The target was a Toprim domain-containing protein from Nitrososphaerota.

Target sequence, possibly a single domain: MVEVDQGGVRGSGVKASRRRVDLLDAFMDLVWKLALESRCGTPIIVEGKRDAESLRRLGVRGEIILLRSIRGVRRLFEGREVGRVILLMDLDREGERAMKLVKKSLEGVVGEVDTSYWRRLHAFKSLGFTQIENLHRIPEKILPRNSHP

Starting nanobody, numbered sequentially along the chain: DVQLVESGGGLVQAGGSLRLSCAASGFTFSDTSMYWGRQAPGKGREWVSGINVNINYAAYASSVKGRFTISRDNAKNTLYLQMNNLKPEDTALYYCVKENDIGFRYNVKPSDIDYWGQGTQVTVSS

Co-folded model of the target and the binder:
């Protein structure tokens, strides 16, 4: 296997390999910051179990809440002292709608509803990424597997 | 029982280098994501670098990128941090940190997520 930090193995791919490394670094920075937030106690709301599994594979280890209903999620936070919650719905039209509805529903219940990680993930949509359940697969889309015959 | 023993700290002049080691036991080292954290005087703990075994990638805090390199030796159950071009701002107690196995549990306490070693002191003089 070729080491990532060495860039491309062929001279003709050097510029593209540099851009792919920069993109991977941006993804890893996003993931590590998200994981740090989670490790420090910030809950993350996702749509389903496969989304949570994908986050776990990426090292996100704190509380993950599955969105079953808007009212249900609001009820979970009523009576809790939660300063900040992170929303990560899918990056399609249905997910965008859910982001807005959940954020509005949690106004006045939590201190801050963070959508910044969701917005940063849009940088990876050009790789065909739209579903959080596939988040852990983004690194291989940036630097595809090198076959060794 | 899990044990993490950090070593390799010390006093070094700015611009110098140190290599930290963390000897690990009590768990399957090769399957476990590991981190370096640090705590500077009068500040909270911050993460420095980590290896995610699930995606086989290392990540770095922006303040150390390009100067620090994390690595591991699965045969020796040892995690390393190579620290080059050290600055006075890098002065801190450096901790080896292990991710605990939490499976796919959703409600996890912070104390269940990570196991921290005792730390090794790094002091960078100007």
């Amino acid at each position: 296997m070729v080491e990532v930090d060495q860039g491309g193995v062929r001279g003709s791919g050097v510029k593209a390999s540099r851009r792919r490394v920069d993109l991977l670094d941006a993804f890893m920075d996003l993931v590590w910051k998200l994981a740090l937030e989670s490790r420090c106690g910030t809950p993350i709301i996702v749509e389903g179990k496969r989304d949570a599994e994908s986050l776990r594979r990426l090292g996100v280890r704190g509380e993950i809440i599955l969105l079953r209903s808007i009212r249900g999620v609001r009820r979970l936070f009523e009576g809790r002292e939660v300063g900040r919650v992170i929303l990560l719905m899918d990056l399609d039209r249905e997910g965008e709608r859910a982001m807005k509805l959940v954020k509005k529903s949690l106004e006045g219940v939590v201190g801050e509803v963070d959508t910044s990680y969701w917005r940063r993930l849009h940088a990876f949509k050009s790789l065909g990424f739209t579903q959080i359940e596939n988040l852990h697969r983004i690194p291989e889309k940036i630097l595809p597997r090198n076959s060794h015959p | 029982d899990v044990q993490l023993v950090e070593s390799g700290g010390g006093l070094v002049q700015a611009g110098g280098s140190l290599r930290l080691s963390c000897a690990a036991s009590g768990f399957t080292f090769s399957d476990t994501s590991m981190y370096w954290g640090r705590q500077a005087p009068g500040k909270g703990r911050e993460w420095v670098s980590g290896i995610n075994v699930n995606i086989n990638y290392a990540a770095y805090a922006s303040s150390v990128k390009g100067r620090f390199t994390i690595s591991r030796d699965n045969a020796k159950n040892t995690l390393y941090l190579q620290m080059n071009n050290l600055k006075p701002e890098d002065t801190a107690l450096y901790y080896c940190v292990k991710e605990n196995d939490i499976g796919f549990r959703y409600n996890v306490k912070p104390s269940d997520i990570d196991y921290w070693g005792q730390g090794t002191q790094v002091t960078v003089s100007s």

Every gain, loss and tie described here, like every structure, was computed rather than measured.

Under the first candidate's swaps, Tyr35 to Asp and Asp114 to His, the binder's predicted affinity fell steeply. Tyr35 in CDR1 had rested against the target's Trp32, and Asp114 in CDR3 had formed a salt bridge with the target's Arg39. The variant could not be placed reliably on the target. Losing either the aromatic contact or the charge pair could have been responsible, and the starting design remained the running best.

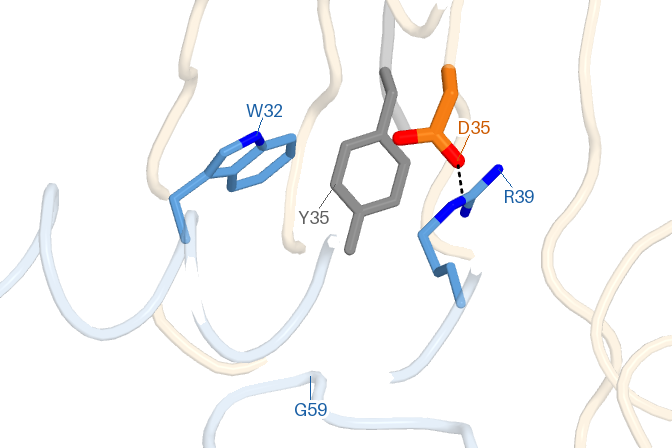
Binder Tyr35 to Asp beside target Trp32 and Arg39, with the old side chain gray, the new one orange and target residues blue. Each close-up shows one of several predicted models, with close polar atoms joined by dashes; the text goes by what most predictions agree on, which may be fewer bonds.

Asn56 to Pro with Tyr57 to Ile, set against the running best, gave the variant the advantage in predicted binding. In CDR2, Asn56 had made no lasting contact, whereas proline lay against the target's Pro139 and Leu143. Ile57 kept the tyrosine's contacts with target Leu24 and Met28. Both new side chains were nonpolar, which plausibly suited this hydrophobic patch, and both were carried forward.

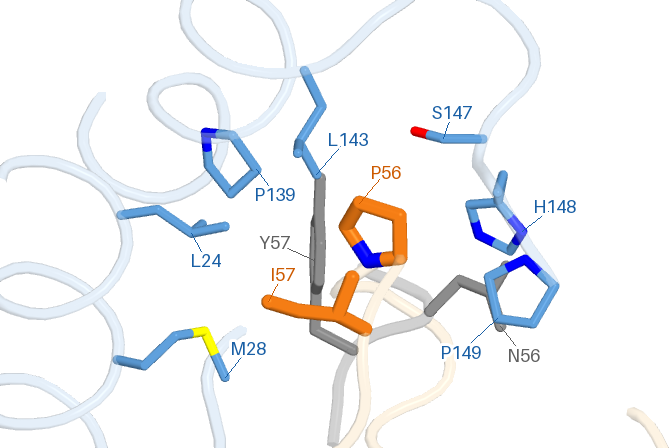
Binder Asn56 to Pro and Tyr57 to Ile, with target residues including Leu24, Met28, Pro139 and Leu143.

The Val53 to Gln mutant was expected to bind far less avidly than the running best. This CDR2 valine had no persistent contact with the target, and the variant gave no trustworthy complex, so the contacts did not explain the loss. Valine may have supported the loop's shape, and it was kept.

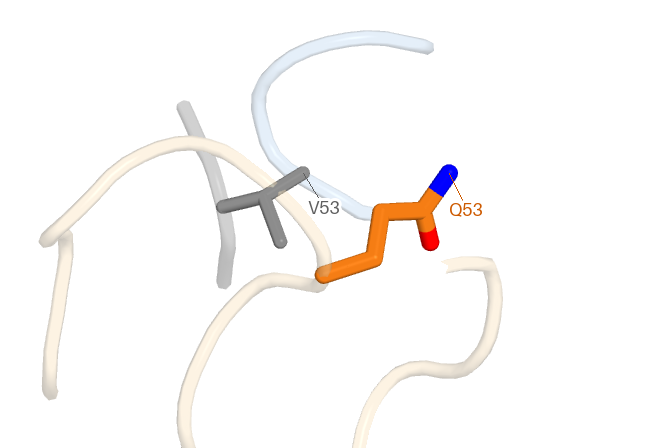
Binder Val53 to Gln, with no target residue near enough to draw.

All told, the Asn52 to Thr variant was modelled as binding much more weakly. Asn52 in CDR2 had hydrogen-bonded to the backbone of target Arg57, and with threonine no dependable binding arrangement emerged. Threonine can also form hydrogen bonds, but its shorter, branched side chain may have lacked the amide's reach. The swap was dropped.

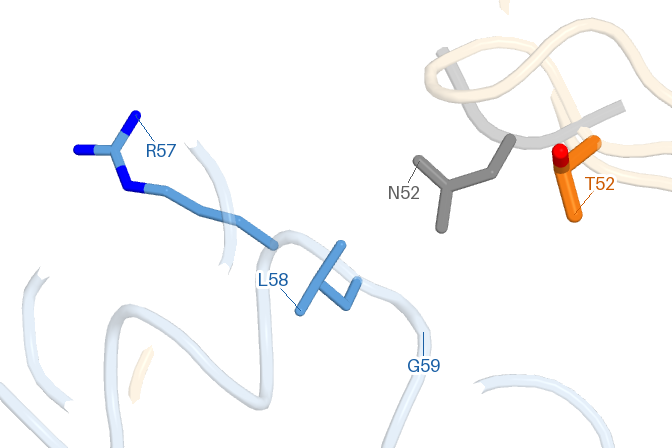
Binder Asn52 to Thr beside target Arg57, Leu58 and Gly59.

With Ala58 changed to Pro, computed affinity moved upward. Both residues only grazed the target's Met28, so no new contact accounted for the gain. Proline restricts the backbone and may have held CDR2 in a shape suited to binding. Pro58 joined the running best.

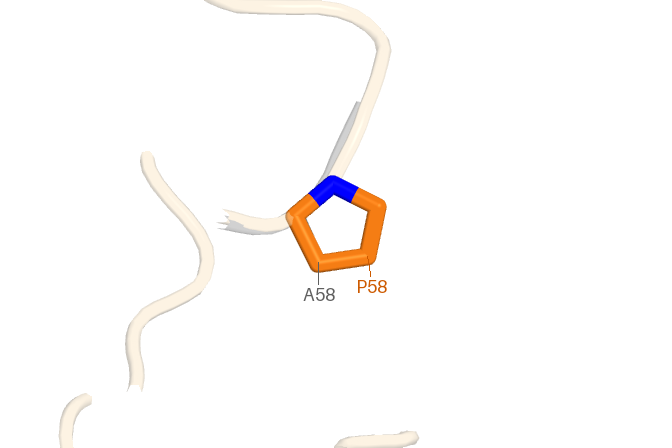
Binder Ala58 to Pro, shown without target residues because none lay within drawing range.

A candidate combining Asn52 to Tyr, Ile55 to Val, Glu99 to Arg and Asp114 to Arg left the running best far ahead in predicted binding. In CDR2, Asn52 had bonded to the backbone of target Arg57, and Ile55 had touched target Met28 and Leu58. In CDR3, Glu99 had formed salt bridges with target Arg39 and Arg61, and Asp114 with Arg39. The variant had no reliable placement. Repulsion between the new arginines and the target's was a reasonable suspect, though the CDR2 swaps could also have contributed. None was retained.

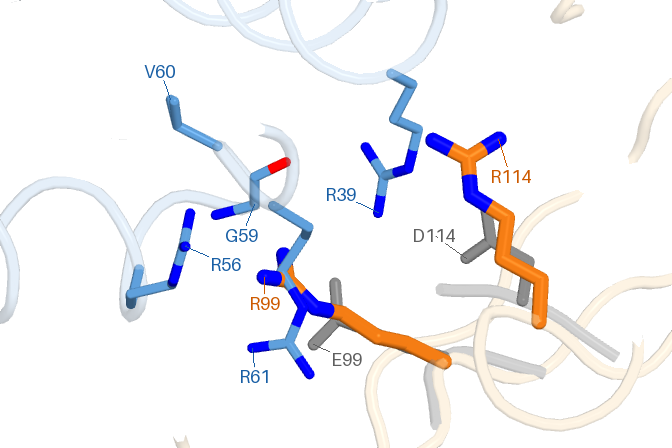
Binder Glu99 to Arg and Asp114 to Arg, overlaid on the earlier design's pose near target Arg39, Arg56 and Arg61.

The Ile57 to Tyr mutant, which restored the original CDR2 residue, was predicted to bind less avidly than the running best. Isoleucine had contacted target Leu24 and Met28, while tyrosine kept Leu24 but traded Met28 for Leu143. This suggested that, with the binder's Pro56 and Pro58 on either side, a compact aliphatic side chain fitted the patch better than a large ring. Ile57 stayed.

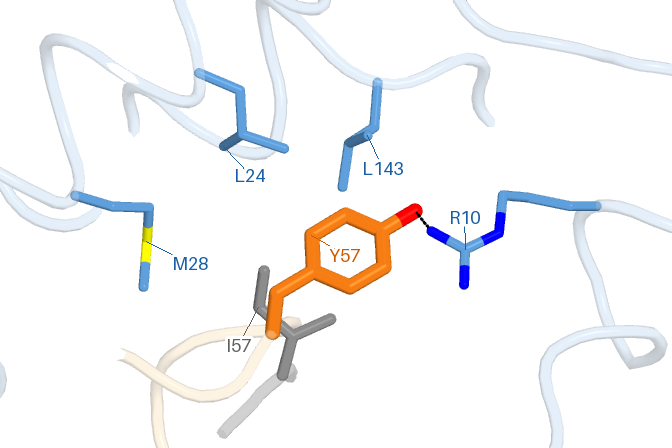
Binder Ile57 to Tyr among target Arg10, Leu24, Met28 and Leu143.

Overall, the Glu99 to His variant was computed to bind much more weakly. Histidine still leaned on target Arg61, but the salt bridges to Arg39 and Arg61 disappeared. Elsewhere in CDR3, Ile102 lost its contact with target Arg56, and Ile113 its contact with target Arg39. A mostly neutral ring apparently could not replace a negative charge between these arginines, and the running best was unchanged.

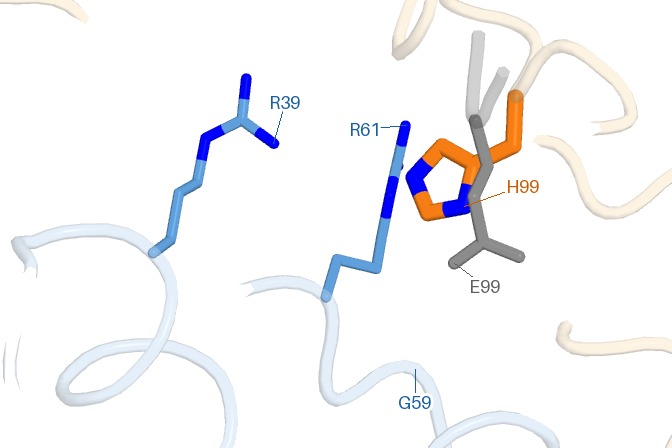
Binder Glu99 to His with target Arg39, Gly59 and Arg61.

Under Asn52 to Ala and Val108 to Thr, predicted affinity dropped sharply. Asn52 had bonded to the backbone of target Arg57 and touched target Leu58, whereas Val108 in CDR3 had only brushed target Arg56 and Arg61. No credible complex was obtained. Removing the amide fitted the earlier loss with threonine at binder position 52, but its effect could not be separated from that of the other swap. Both were discarded.

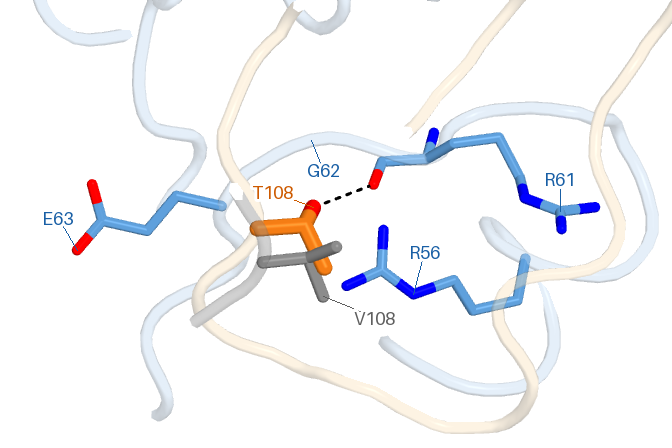
Binder Val108 to Thr near target Arg56, Arg61, Gly62 and Glu63.

Between Glu99 to Asp and the running best, the advantage in modelled binding went to the variant. Aspartate preserved the salt bridges to target Arg39 and Arg61 and still lay against the latter. The binder's Tyr35 gained a hydrogen bond to target Arg39, while its Ile113 gave up contact with that arginine and bonded through its backbone to target Arg61. The shorter acid may have let neighboring residues settle more favorably while keeping the charge. Asp99 was carried forward.

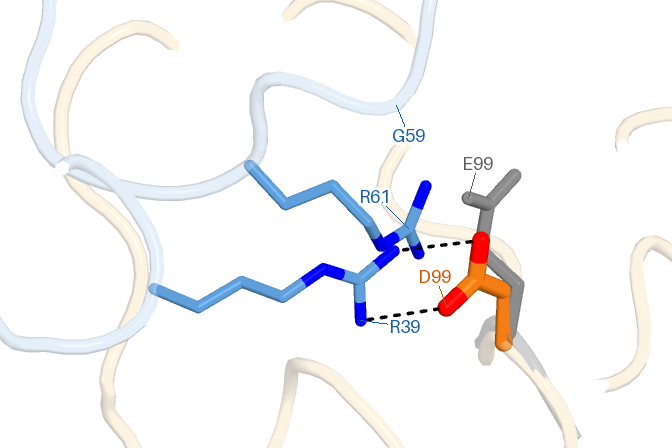
Binder Glu99 to Asp with target Arg39, Gly59 and Arg61.

The mutant carrying Gly50 to His and Ile102 to Gly was expected to bind far less avidly than the running best. In CDR2, histidine made fuller contact with target Trp32 than glycine had, and the framework's Trp47 and Ala61 picked up target Ala35 and Trp32, respectively. In CDR3, however, Ile102 had lain against target Arg56 and Arg61, and glycine scarcely reached Arg61. The binder also lost Asn52's hydrogen bond to the backbone of target Leu58, along with the packing of Tyr35 and Asp99 against target Arg39 and Arg61, respectively. Added bulk at one site, lost bulk at the other, or both may have unsettled the interface. Neither swap was kept.

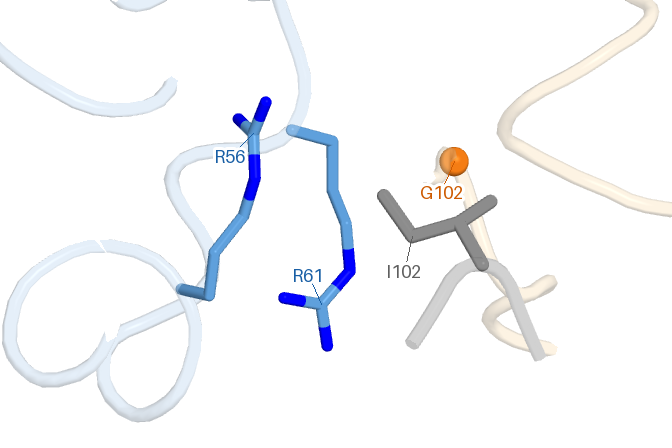
Binder Ile102 to Gly beside target Arg56 and Arg61.

All told, the Asp114 to Tyr variant was predicted to bind much more weakly. The swap removed the acid that had paired with target Arg39, and the binder no longer found a well-defined position. With the rest of CDR3 as it then stood, tyrosine apparently could not make up for that salt bridge. The running best stood.

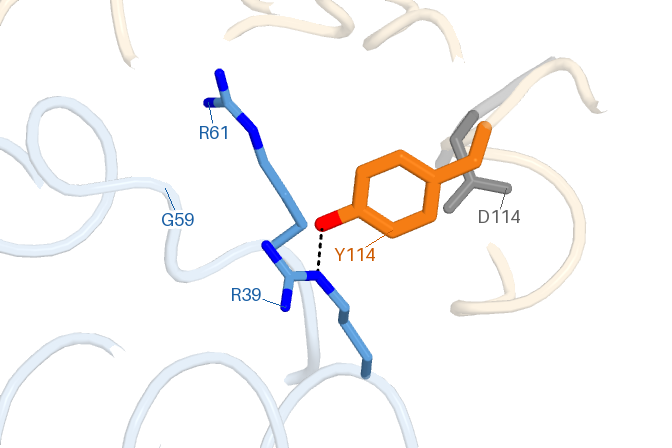
Binder Asp114 to Tyr near target Arg39, Gly59 and Arg61.

Under Lys109 to Ser, computed affinity hardly moved. Neither residue at this CDR3 position engaged the target consistently, which probably explained why the change in size and charge was tolerated. Lys109 remained in the running best.

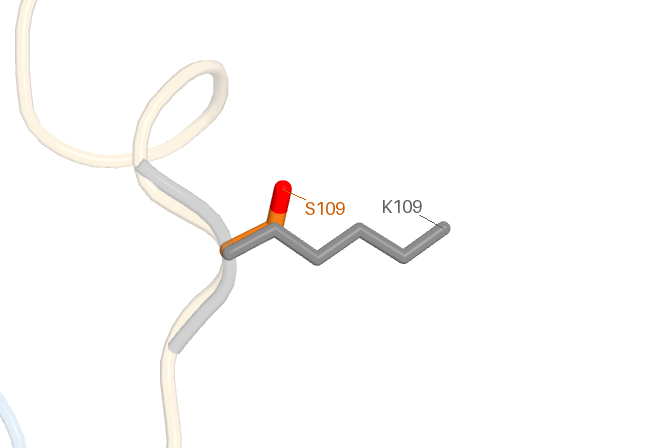
Binder Lys109 to Ser, with no target residue close enough to show.

Thr32 to Tyr, Phe104 to Met, Tyr106 to Gly and Asp114 to Tyr together gave the variant the advantage over the running best in predicted binding. The binder shifted on the target. Its position 32 in CDR1 made no lasting contact before or after. In CDR3, Tyr106 had touched target Ala52 and Leu66 and made backbone hydrogen bonds with target Arg56 and Ile64, none of which glycine retained. Phe104 had rested on target Glu53 and Arg56, whereas Met104 lay against target Gly62 and made backbone hydrogen bonds with Arg56 and Arg61. Tyr114 replaced the salt bridge to target Arg39 with a hydrogen bond and pressed against both Arg39 and Arg61.

Elsewhere, the binder's Tyr35 and Ala61 gained contact with target Trp32, and its Asp101 gained a salt bridge to target Arg61. Target Arg39 lost its contacts with binder Tyr35 and its salt bridge with binder Asp99. Since Asp114 to Tyr alone had fared badly, the tyrosine's fit probably depended on the accompanying swaps and the shifted arrangement. No single swap could be credited, and all four were carried forward.

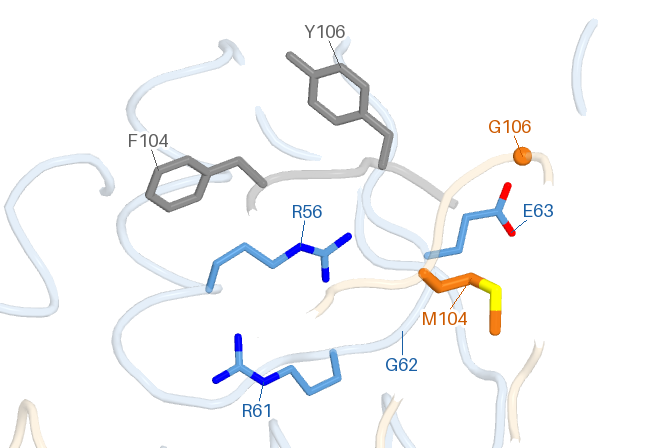
Binder Phe104 to Met and Tyr106 to Gly near target Arg56, Arg61, Gly62 and Glu63, with the old binder overlaid on the new pose.

The Tyr114 to Phe mutant was expected to bind far less avidly than the running best. Phenylalanine kept the ring that had lain against target Arg39 and Arg61 but lacked the hydroxyl, and the variant could not be positioned with confidence. The likeliest inference was that the hydrogen bond to target Arg39 mattered and the ring alone was insufficient. Tyr114 was kept.

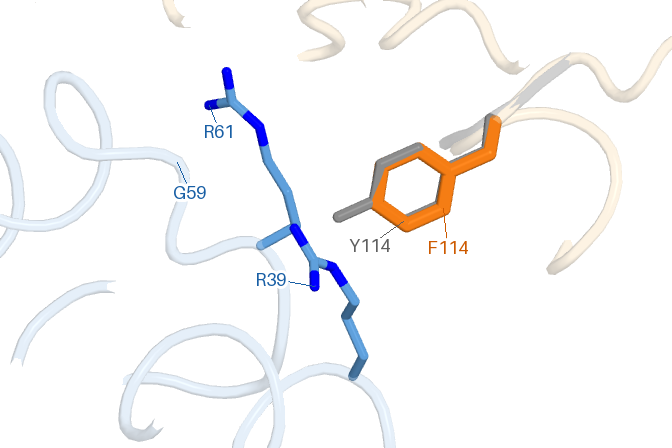
Binder Tyr114 to Phe, overlaid on the earlier design's pose beside target Arg39, Gly59 and Arg61.

The best design overall combined Thr32 to Tyr, Asn56 to Pro, Tyr57 to Ile, Ala58 to Pro, Glu99 to Asp, Phe104 to Met, Tyr106 to Gly and Asp114 to Tyr. Its predicted binding was far better than the starting design's, and its interface was modelled with confidence.

Final sequence: DVQLVESGGGLVQAGGSLRLSCAASGFTFSDYSMYWGRQAPGKGREWVSGINVNIPIPAYASSVKGRFTISRDNAKNTLYLQMNNLKPEDTALYYCVKDNDIGMRGNVKPSDIYYWGQGTQVTVSS

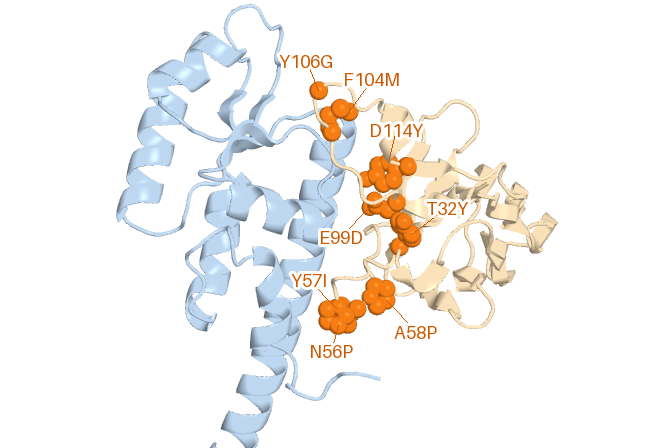
The whole final complex, with the target pale blue, the binder pale orange and side chains that differ from the start as orange spheres.

The predictions favored a binder that met the target's hydrophobic surface with nonpolar side chains and its arginines with acids or hydrogen-bonding partners. In CDR2, that meant Ile55, Pro56 and Ile57 against target Leu24, Met28, Leu58, Pro139 and Leu143, with a proline at binder position 58 and the amides of binder Asn52 and Asn54 facing the target backbone around Arg57. The binder's Tyr35, Trp47, Ala59 and Ala61 surrounded target Trp32, though none was tested alone. In CDR3, the predictions favored an acid at 99, preferably aspartate, which Asp101 joined at target Arg61, while Met104 contributed backbone hydrogen bonds. Binder position 114 did best with a polar partner for target Arg39: aspartate in the earlier arrangement, or tyrosine in the shifted one.

The predictions argued against replacing the binder's Asn52, putting glutamine at 53, returning tyrosine to 57, removing the charge at 99 or placing phenylalanine at 114. Arginines facing the target's arginines, aspartate at binder position 35, and histidine at 50 with glycine at 102 also looked unfavorable, but that evidence came only from combined swaps.